# Fitting a minibinder to a Trichoderma EthD domain

A surface that mixes aromatic rings, small nonpolar patches and charged groups poses a double problem: a binder must cover the nonpolar parts while finding partners for the polar groups it shields from water. The site on this EthD domain-containing protein from Trichoderma presented such a mixture across helices, strands and loops.

Target sequence: MSNGQILLKRNPIFNDKDKDFYASWENEHGQQALPWALATGVVYYAQSNDPNFSTDDWDGAIEYNVDPSASTVANSPSREAASAAYYKEQILVDERRLFIGDASSHSKHVPGRTVSGKKVVMIENGRATRPIDERWVKLWQEYLDRYTSTQ

Starting 65-residue minibinder: MMSEEEIEKKKEKIIKIGGKIEDPNKVKKVLDSISDAFFLYIVEHYLGKRKNEDSLKRILKVLLN

This is the structural model for those sequences.
């Protein structure tokens, strides 16, 4: 079975700012998401972030594969809460900056292999493919500490 | 890959569970606002099996707060 793909549409503030949009998506948002994604069981995450992306009205795509057995947050009440809070306060906020509107406005599920071309693979075999920026590792740990008794 | 119909069925299940702790319309609004990636994380980890309802309620409380 192939992974499905999710088409994405940029926030209009990035009209005529391709370099800024794609760099921010790959290097800011993509990095911000990595500690969270790894913890929640994402084993594959890729961005189709080519500026010459050819699907009409769409600026790129993601694909990811979740393996529930790879999660370190599932079935831990404190880690589940931390994960949801990190998503709400960090990832979702940045999605509102990068993409138009909410998910119903800026995304569309499509079958796997709908988008071809160059991909940036951020997670493969449950591992980050590049060093994770310490800023986001520390921030993720702060969320875990917030919801865990550490006395 | 889930079809649009399957997605709506999963949303209905989550709204029913979340409606036990909050206004179902607020739960729906949250589900419409979150990314597909986070929605699928919820579906893959918390729908279907046994004691997952308590975990889902906990997650929804954070999102609704």
């Amino acid at each position: 079975m192939s992974n499905g793909q999710i088409l994405l549409k940029r926030n209009p503030i990035f009209n005529d700012k391709d370099k800024d949009f794609y760099a921010s998506w790959e290097n800011e948002h993509g990095q911000q998401a990595l500690p969270w994604a790894l913890a929640t069981g994402v084993v594959y995450y890729a961005q189709s972030n080519d500026p010459n992306f050819s699907t009409d009205d769409w600026d790129g795509a993601i694909e990811y594969n979740v393996d529930p057995s790879a999660s370190t947050v599932a079935n831990s009440p404190s880690r589940e809460a931390a994960s949801a809070a990190y998503y709400k306060e960090q990832i979702l906020v940045d999605e509102r900056r990068l993409f138009i509107g909410d998910a119903s406005s800026h995304s569309k599920h499509v079958p796997g292999r709908t988008v071809s071309g160059k991909k940036v693979v951020m997670i493969e075999n449950g591992r980050a493919t590049r060093p994770i920026d310490e800023r986001w590792v520390k921030l993720w740990q702060e969320y875990l500490d917030r919801y865990t008794s550490t006395q | 890959m889930m079809s649009e119909e399957e997605i709506e069925k999963k949303k209905e299940k989550i709204i029913k569970i979340g409606g036990k702790i909050e206004d179902p319309n607020k739960v729906k609004k949250v589900l419409d606002s979150i990314s597909d990636a986070f929605f699928l994380y919820i579906v893959e980890h918390y729908l279907g099996k046994r004691k997952n309802e308590d975990s889902l309620k906990r997650i929804l409380k954070v999102l609704l707060n």

All complexes were modeled, and every binding outcome was a prediction drawn from them, not a measurement. Each step made one or two replacements in the template, the best design up to that point.

## Step 1. Position 38

F38->D caused a large decrease in predicted affinity. In the binder's third helix, F38 had packed against target W36 and Y87. The variant could not be docked confidently, plausibly because a short carboxylate was a poor partner for two aromatic rings.

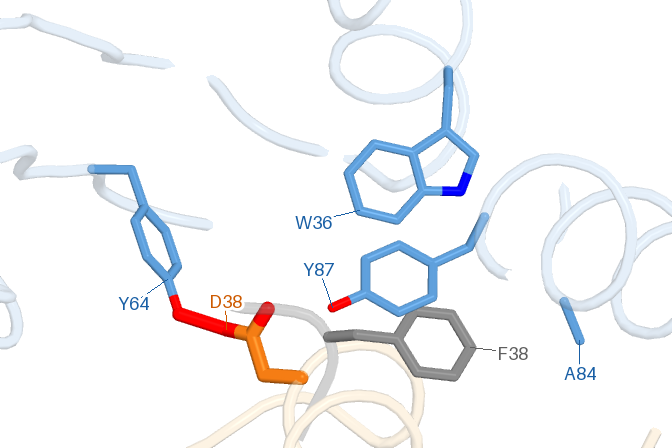
F38->D near target W36 and Y87, with the old side chain gray, the new one orange and target residues blue. Each close-up shows one of several predicted models, with close polar atoms joined by dashes; only those that persist from model to model count as bonds in the text.

## Step 2. Position 58

Predicted affinity decreased with R58->K. From the binder's fourth helix, arginine had rested on target P77 and formed a salt bridge with E80. Lysine kept the charge but yielded no reliable pose, suggesting that charge alone was insufficient.

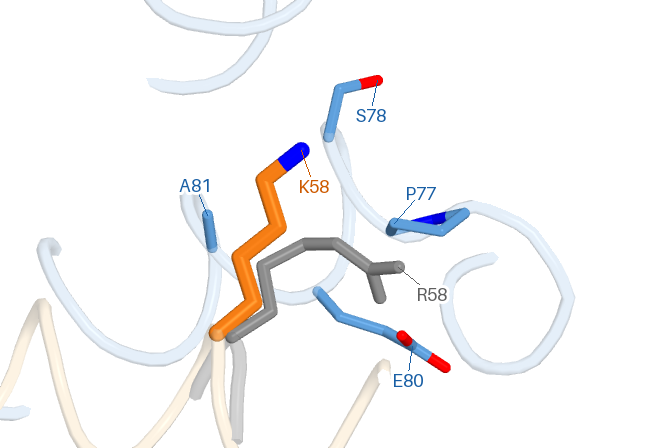
R58->K near target P77 and E80.

## Step 3. Position 38

F38->I lowered predicted affinity and left the binder's placement uncertain. Isoleucine was still hydrophobic, but its branched side chain probably could not reproduce a flat ring's fit against target W36 and Y87.

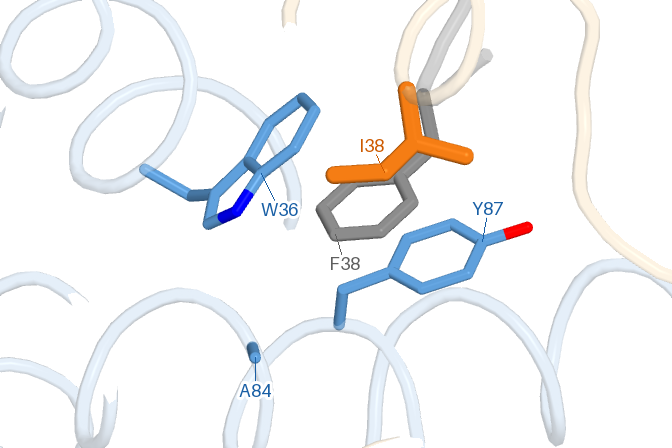
F38->I beside target W36 and Y87.

## Step 4. Position 55

With S55->N, predicted affinity fell. This fourth-helix serine had hydrogen-bonded to target E80. Asparagine can also donate hydrogen bonds, but no dependable pose emerged, perhaps because the longer amide suited the spacing poorly.

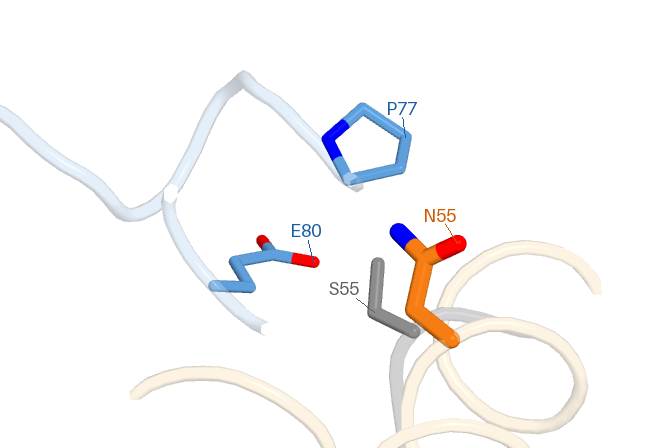
S55->N near target P77 and E80.

## Step 5. Position 38

F38->Y increased predicted affinity, and this design became the template. Tyrosine preserved the aromatic packing against target W36 and Y87. Its hydroxyl had no evident hydrogen-bond partner, so the contacts left the gain unexplained.

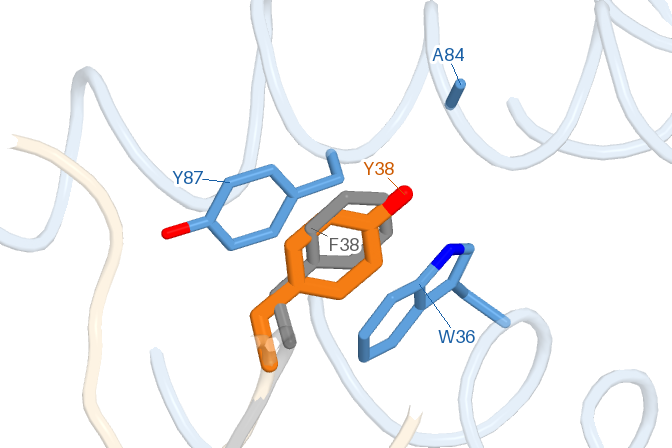
F38->Y beside target W36 and Y87.

## Step 6. Position 34

A decrease in predicted affinity followed I34->L. Both isomers packed against target Y87 from a binder loop. The shifted branch point may have altered the fit, although the contacts showed no difference.

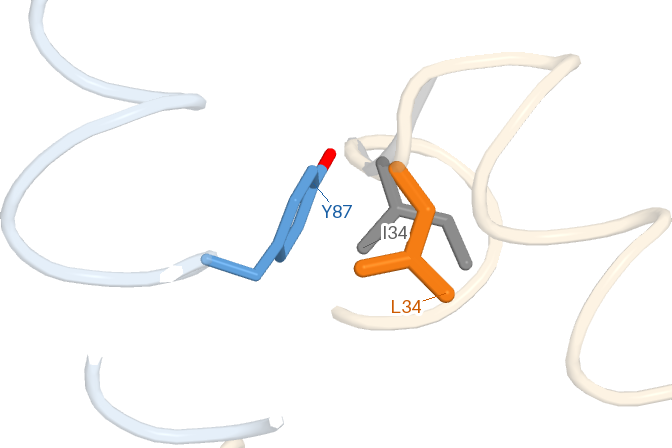
I34->L beside target Y87.

## Step 7. Position 32

D32->N left predicted affinity essentially unchanged. In the binder's second helix, aspartate had only grazed target D102, A103 and S104. Asparagine made a backbone hydrogen bond with S104 to no clear benefit, and the template kept D32.

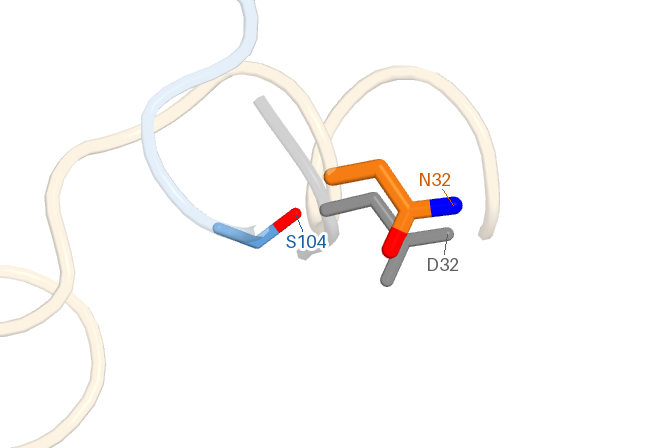
D32->N near target S104.

## Step 8. Position 58

R58->Y decreased predicted affinity. Tyrosine still packed on target P77, but the salt bridge to E80 disappeared. Covering the proline apparently could not compensate for losing the ion pair.

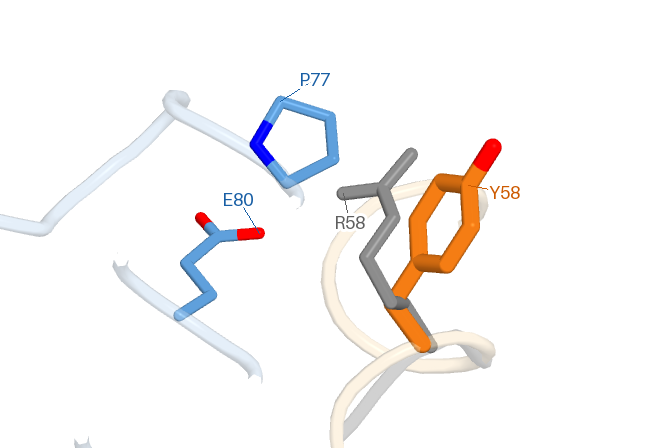
R58->Y beside target P77 and E80.

## Step 9. Positions 38 and 65

Together, Y38->I and N65->S sharply decreased predicted affinity. Binder Y38 had packed against target W36 and Y87, while the terminal N65 had made a backbone hydrogen bond with target K88. The variant had no trustworthy pose. Losing the ring was a likely contributor, given step 3, but the serine's share was unknown.

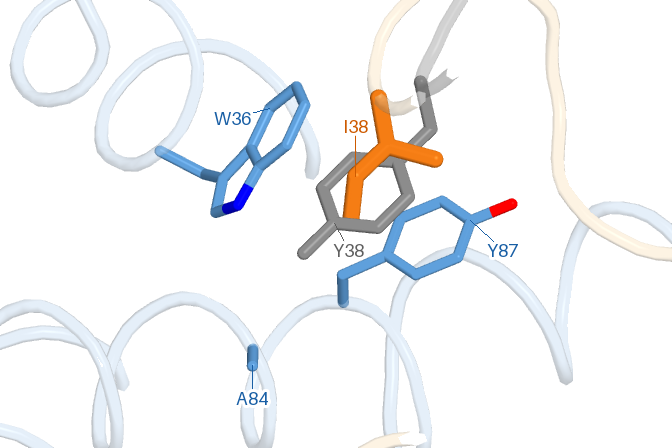
Y38->I near target W36 and Y87.

## Step 10. Position 1

Predicted affinity rose with M1->A, which joined Y38 in the template. The binder's terminal methionine had packed on target G4 and V110, whereas alanine merely brushed G4, H109, V110 and P111. Lighter contact did not explain the gain, though a small residue may have been easier to accommodate.

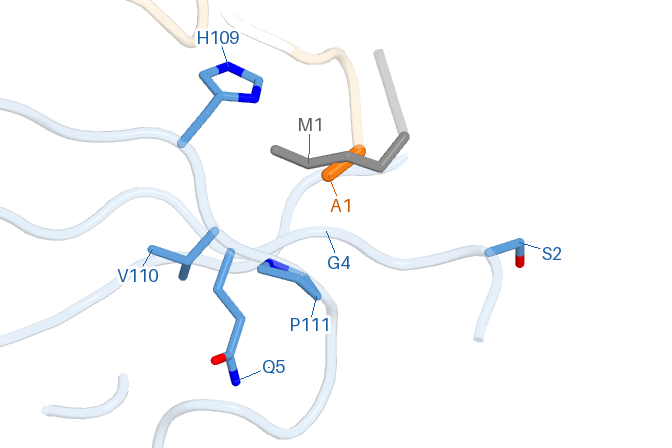
Binder M1->A near target G4, H109, V110 and P111.

## Step 11. Position 62

V62->T brought a large decrease in predicted affinity. In the binder's fourth helix, valine had covered target A81, A84 and A85 and made a backbone hydrogen bond with K88. Threonine retained only the A84 and A85 contacts, although binder E44 gained packing on target M1. Since the two side chains have similar shapes, the likely cost was placing a hydroxyl against a nonpolar patch.

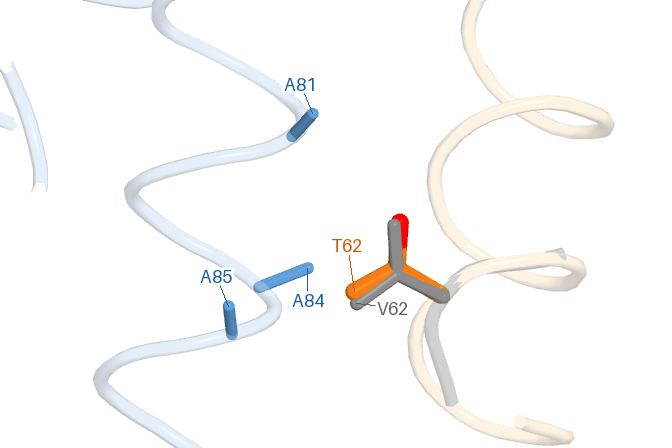
V62->T against target A81, A84 and A85.

## Step 12. Position 58

R58->K, now made alongside A1 and Y38, decreased predicted affinity steeply. Lysine packed on target P77 and A81, and binder I59 reached target E80, but the salt bridge was lost. Arginine's longer reach and broad guanidinium group probably suited that carboxylate better.

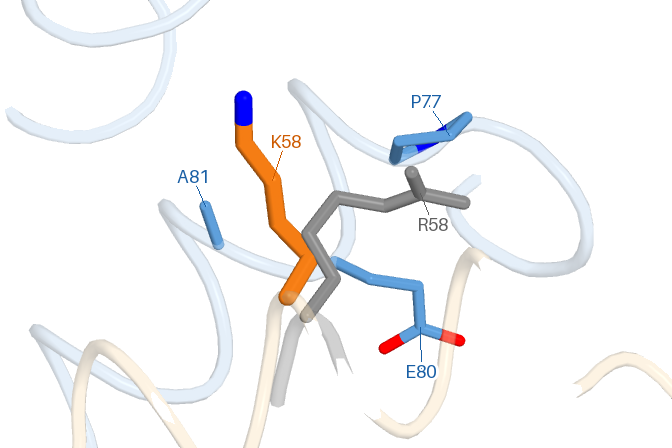
R58->K among target P77, E80 and A81.

## Step 13. Positions 32 and 34

Predicted affinity dropped greatly with D32->L and I34->H, and the complex could not be modeled with confidence. One replacement put a hydrophobe where aspartate had skimmed target D102, A103 and S104. The other put a polar ring where isoleucine had packed on target Y87. Either could have been responsible.

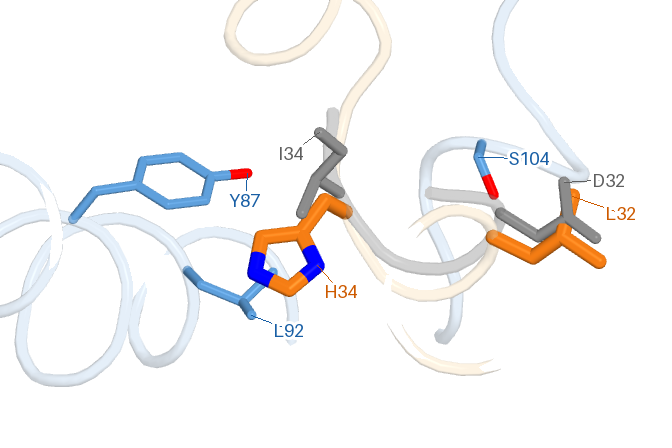
D32->L and I34->H near target Y87, L92 and S104.

## Step 14. Positions 38 and 58

Combining Y38->N with R58->M produced a large decrease in predicted affinity and no convincing pose. The pair removed both the ring that met target W36 and Y87 and the charge that paired with target E80. Each loss probably mattered, but their effects could not be separated.

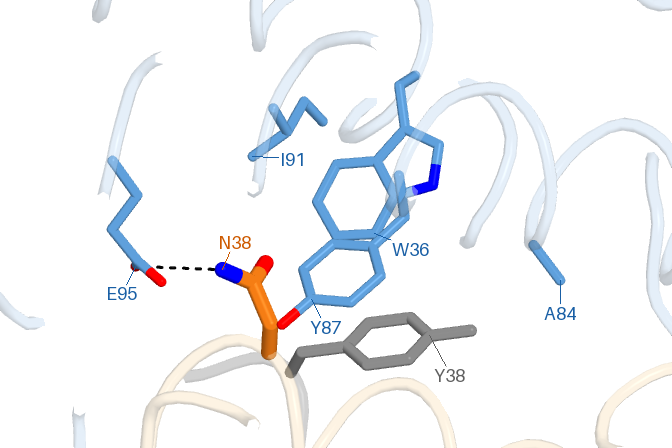
Y38->N near target W36 and Y87.

## Step 15. Position 38

The reversal Y38->F greatly decreased predicted affinity. Phenylalanine still packed on target W36 and Y87. Binder D36 even gained a hydrogen bond to target H109, and binder H45 gained packing on target S71. As in step 5, the models preferred tyrosine for a reason the contacts did not reveal.

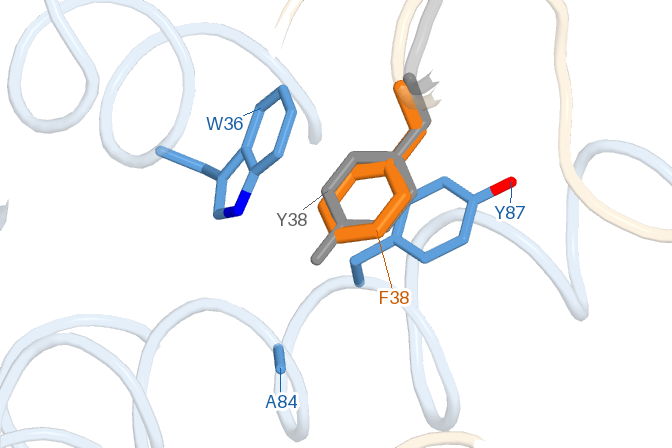
Y38->F beside target W36 and Y87.

## Step 16. Positions 1 and 50

A1->K with R50->I lowered predicted affinity. Binder A1 had lightly touched target G4 and H109 through P111, and the loop residue R50 had grazed target P68 and N75. Neither new side chain held a stable contact, and binder D36 lost its packing on target I6. The decrease could not be assigned to either replacement alone.

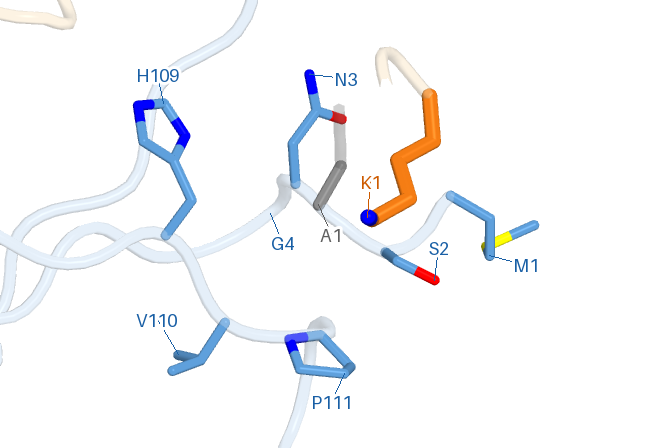
Binder A1->K near target G4, H109, V110 and P111.

## Step 17. Position 38

Y38->D led to a steep decrease in predicted affinity, with no well-defined binding mode. As in step 1, aspartate offered target W36 and Y87 little surface and would probably have been costly to strip of water.

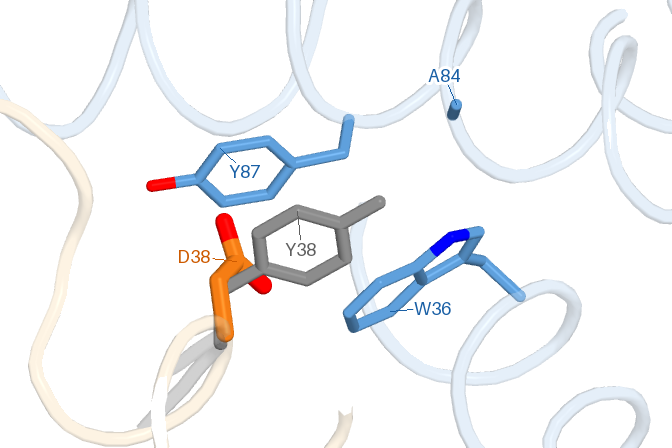
Y38->D overlaid on the template's pose, near target W36 and Y87.

## Step 18. Positions 36 and 37

D36->K with A37->S gave a large increase in predicted affinity, and both were kept. At the start of the binder's third helix, aspartate had packed on target I6 and hydrogen-bonded to S107. Lysine instead lay against target H109, perhaps using its long aliphatic stem. Serine retained alanine's packing on target Y64 and added a backbone hydrogen bond to it.

Elsewhere, binder A1 settled onto target H109, V110 and P111, while binder H45 lost its hydrogen bond to the backbone of target T40. The gain belonged to the pair, since neither replacement was tried alone.

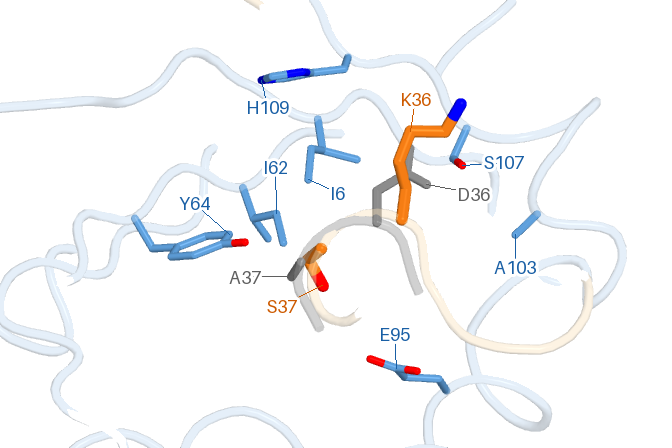
D36->K and A37->S near target I6, Y64, S107 and H109.

## The final design and the target's preferences

The best design combined M1->A, D36->K, A37->S and F38->Y. Its interface was modeled with confidence, and its predicted affinity was far above that of the starting binder.

Final sequence: AMSEEEIEKKKEKIIKIGGKIEDPNKVKKVLDSISKSYFLYIVEHYLGKRKNEDSLKRILKVLLN

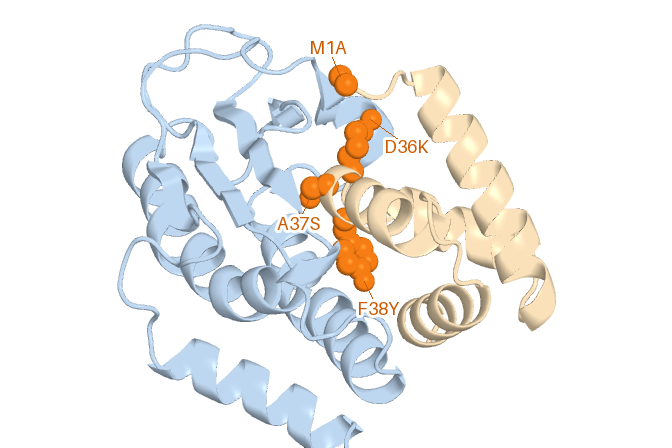
The final complex, with the target pale blue, the binder pale orange and side chains that differ from the start as orange spheres.

The predictions favored an aromatic ring at binder position 38, preferably tyrosine, against target W36 and Y87, with isoleucine at 34 also meeting Y87. Around target E80, they favored arginine at binder position 58 for the salt bridge and serine at 55 as a compact hydrogen-bond donor. The target's A81, A84 and A85 patch was best served by nonpolar valine at 62.

Near target H109 and Y64, the models preferred alanine at binder position 1 and the pairing of K36 with S37. Binder S35, L40, Y41, H45 and Y46 also lined the interface but were never varied.

The predictions argued against losing the ring at 38, the arginine at 58 or the nonpolar character of 62. Even conservative replacements at 34, 38, 55 and 58 lowered predicted affinity, so shape and reach appeared to matter alongside chemical class.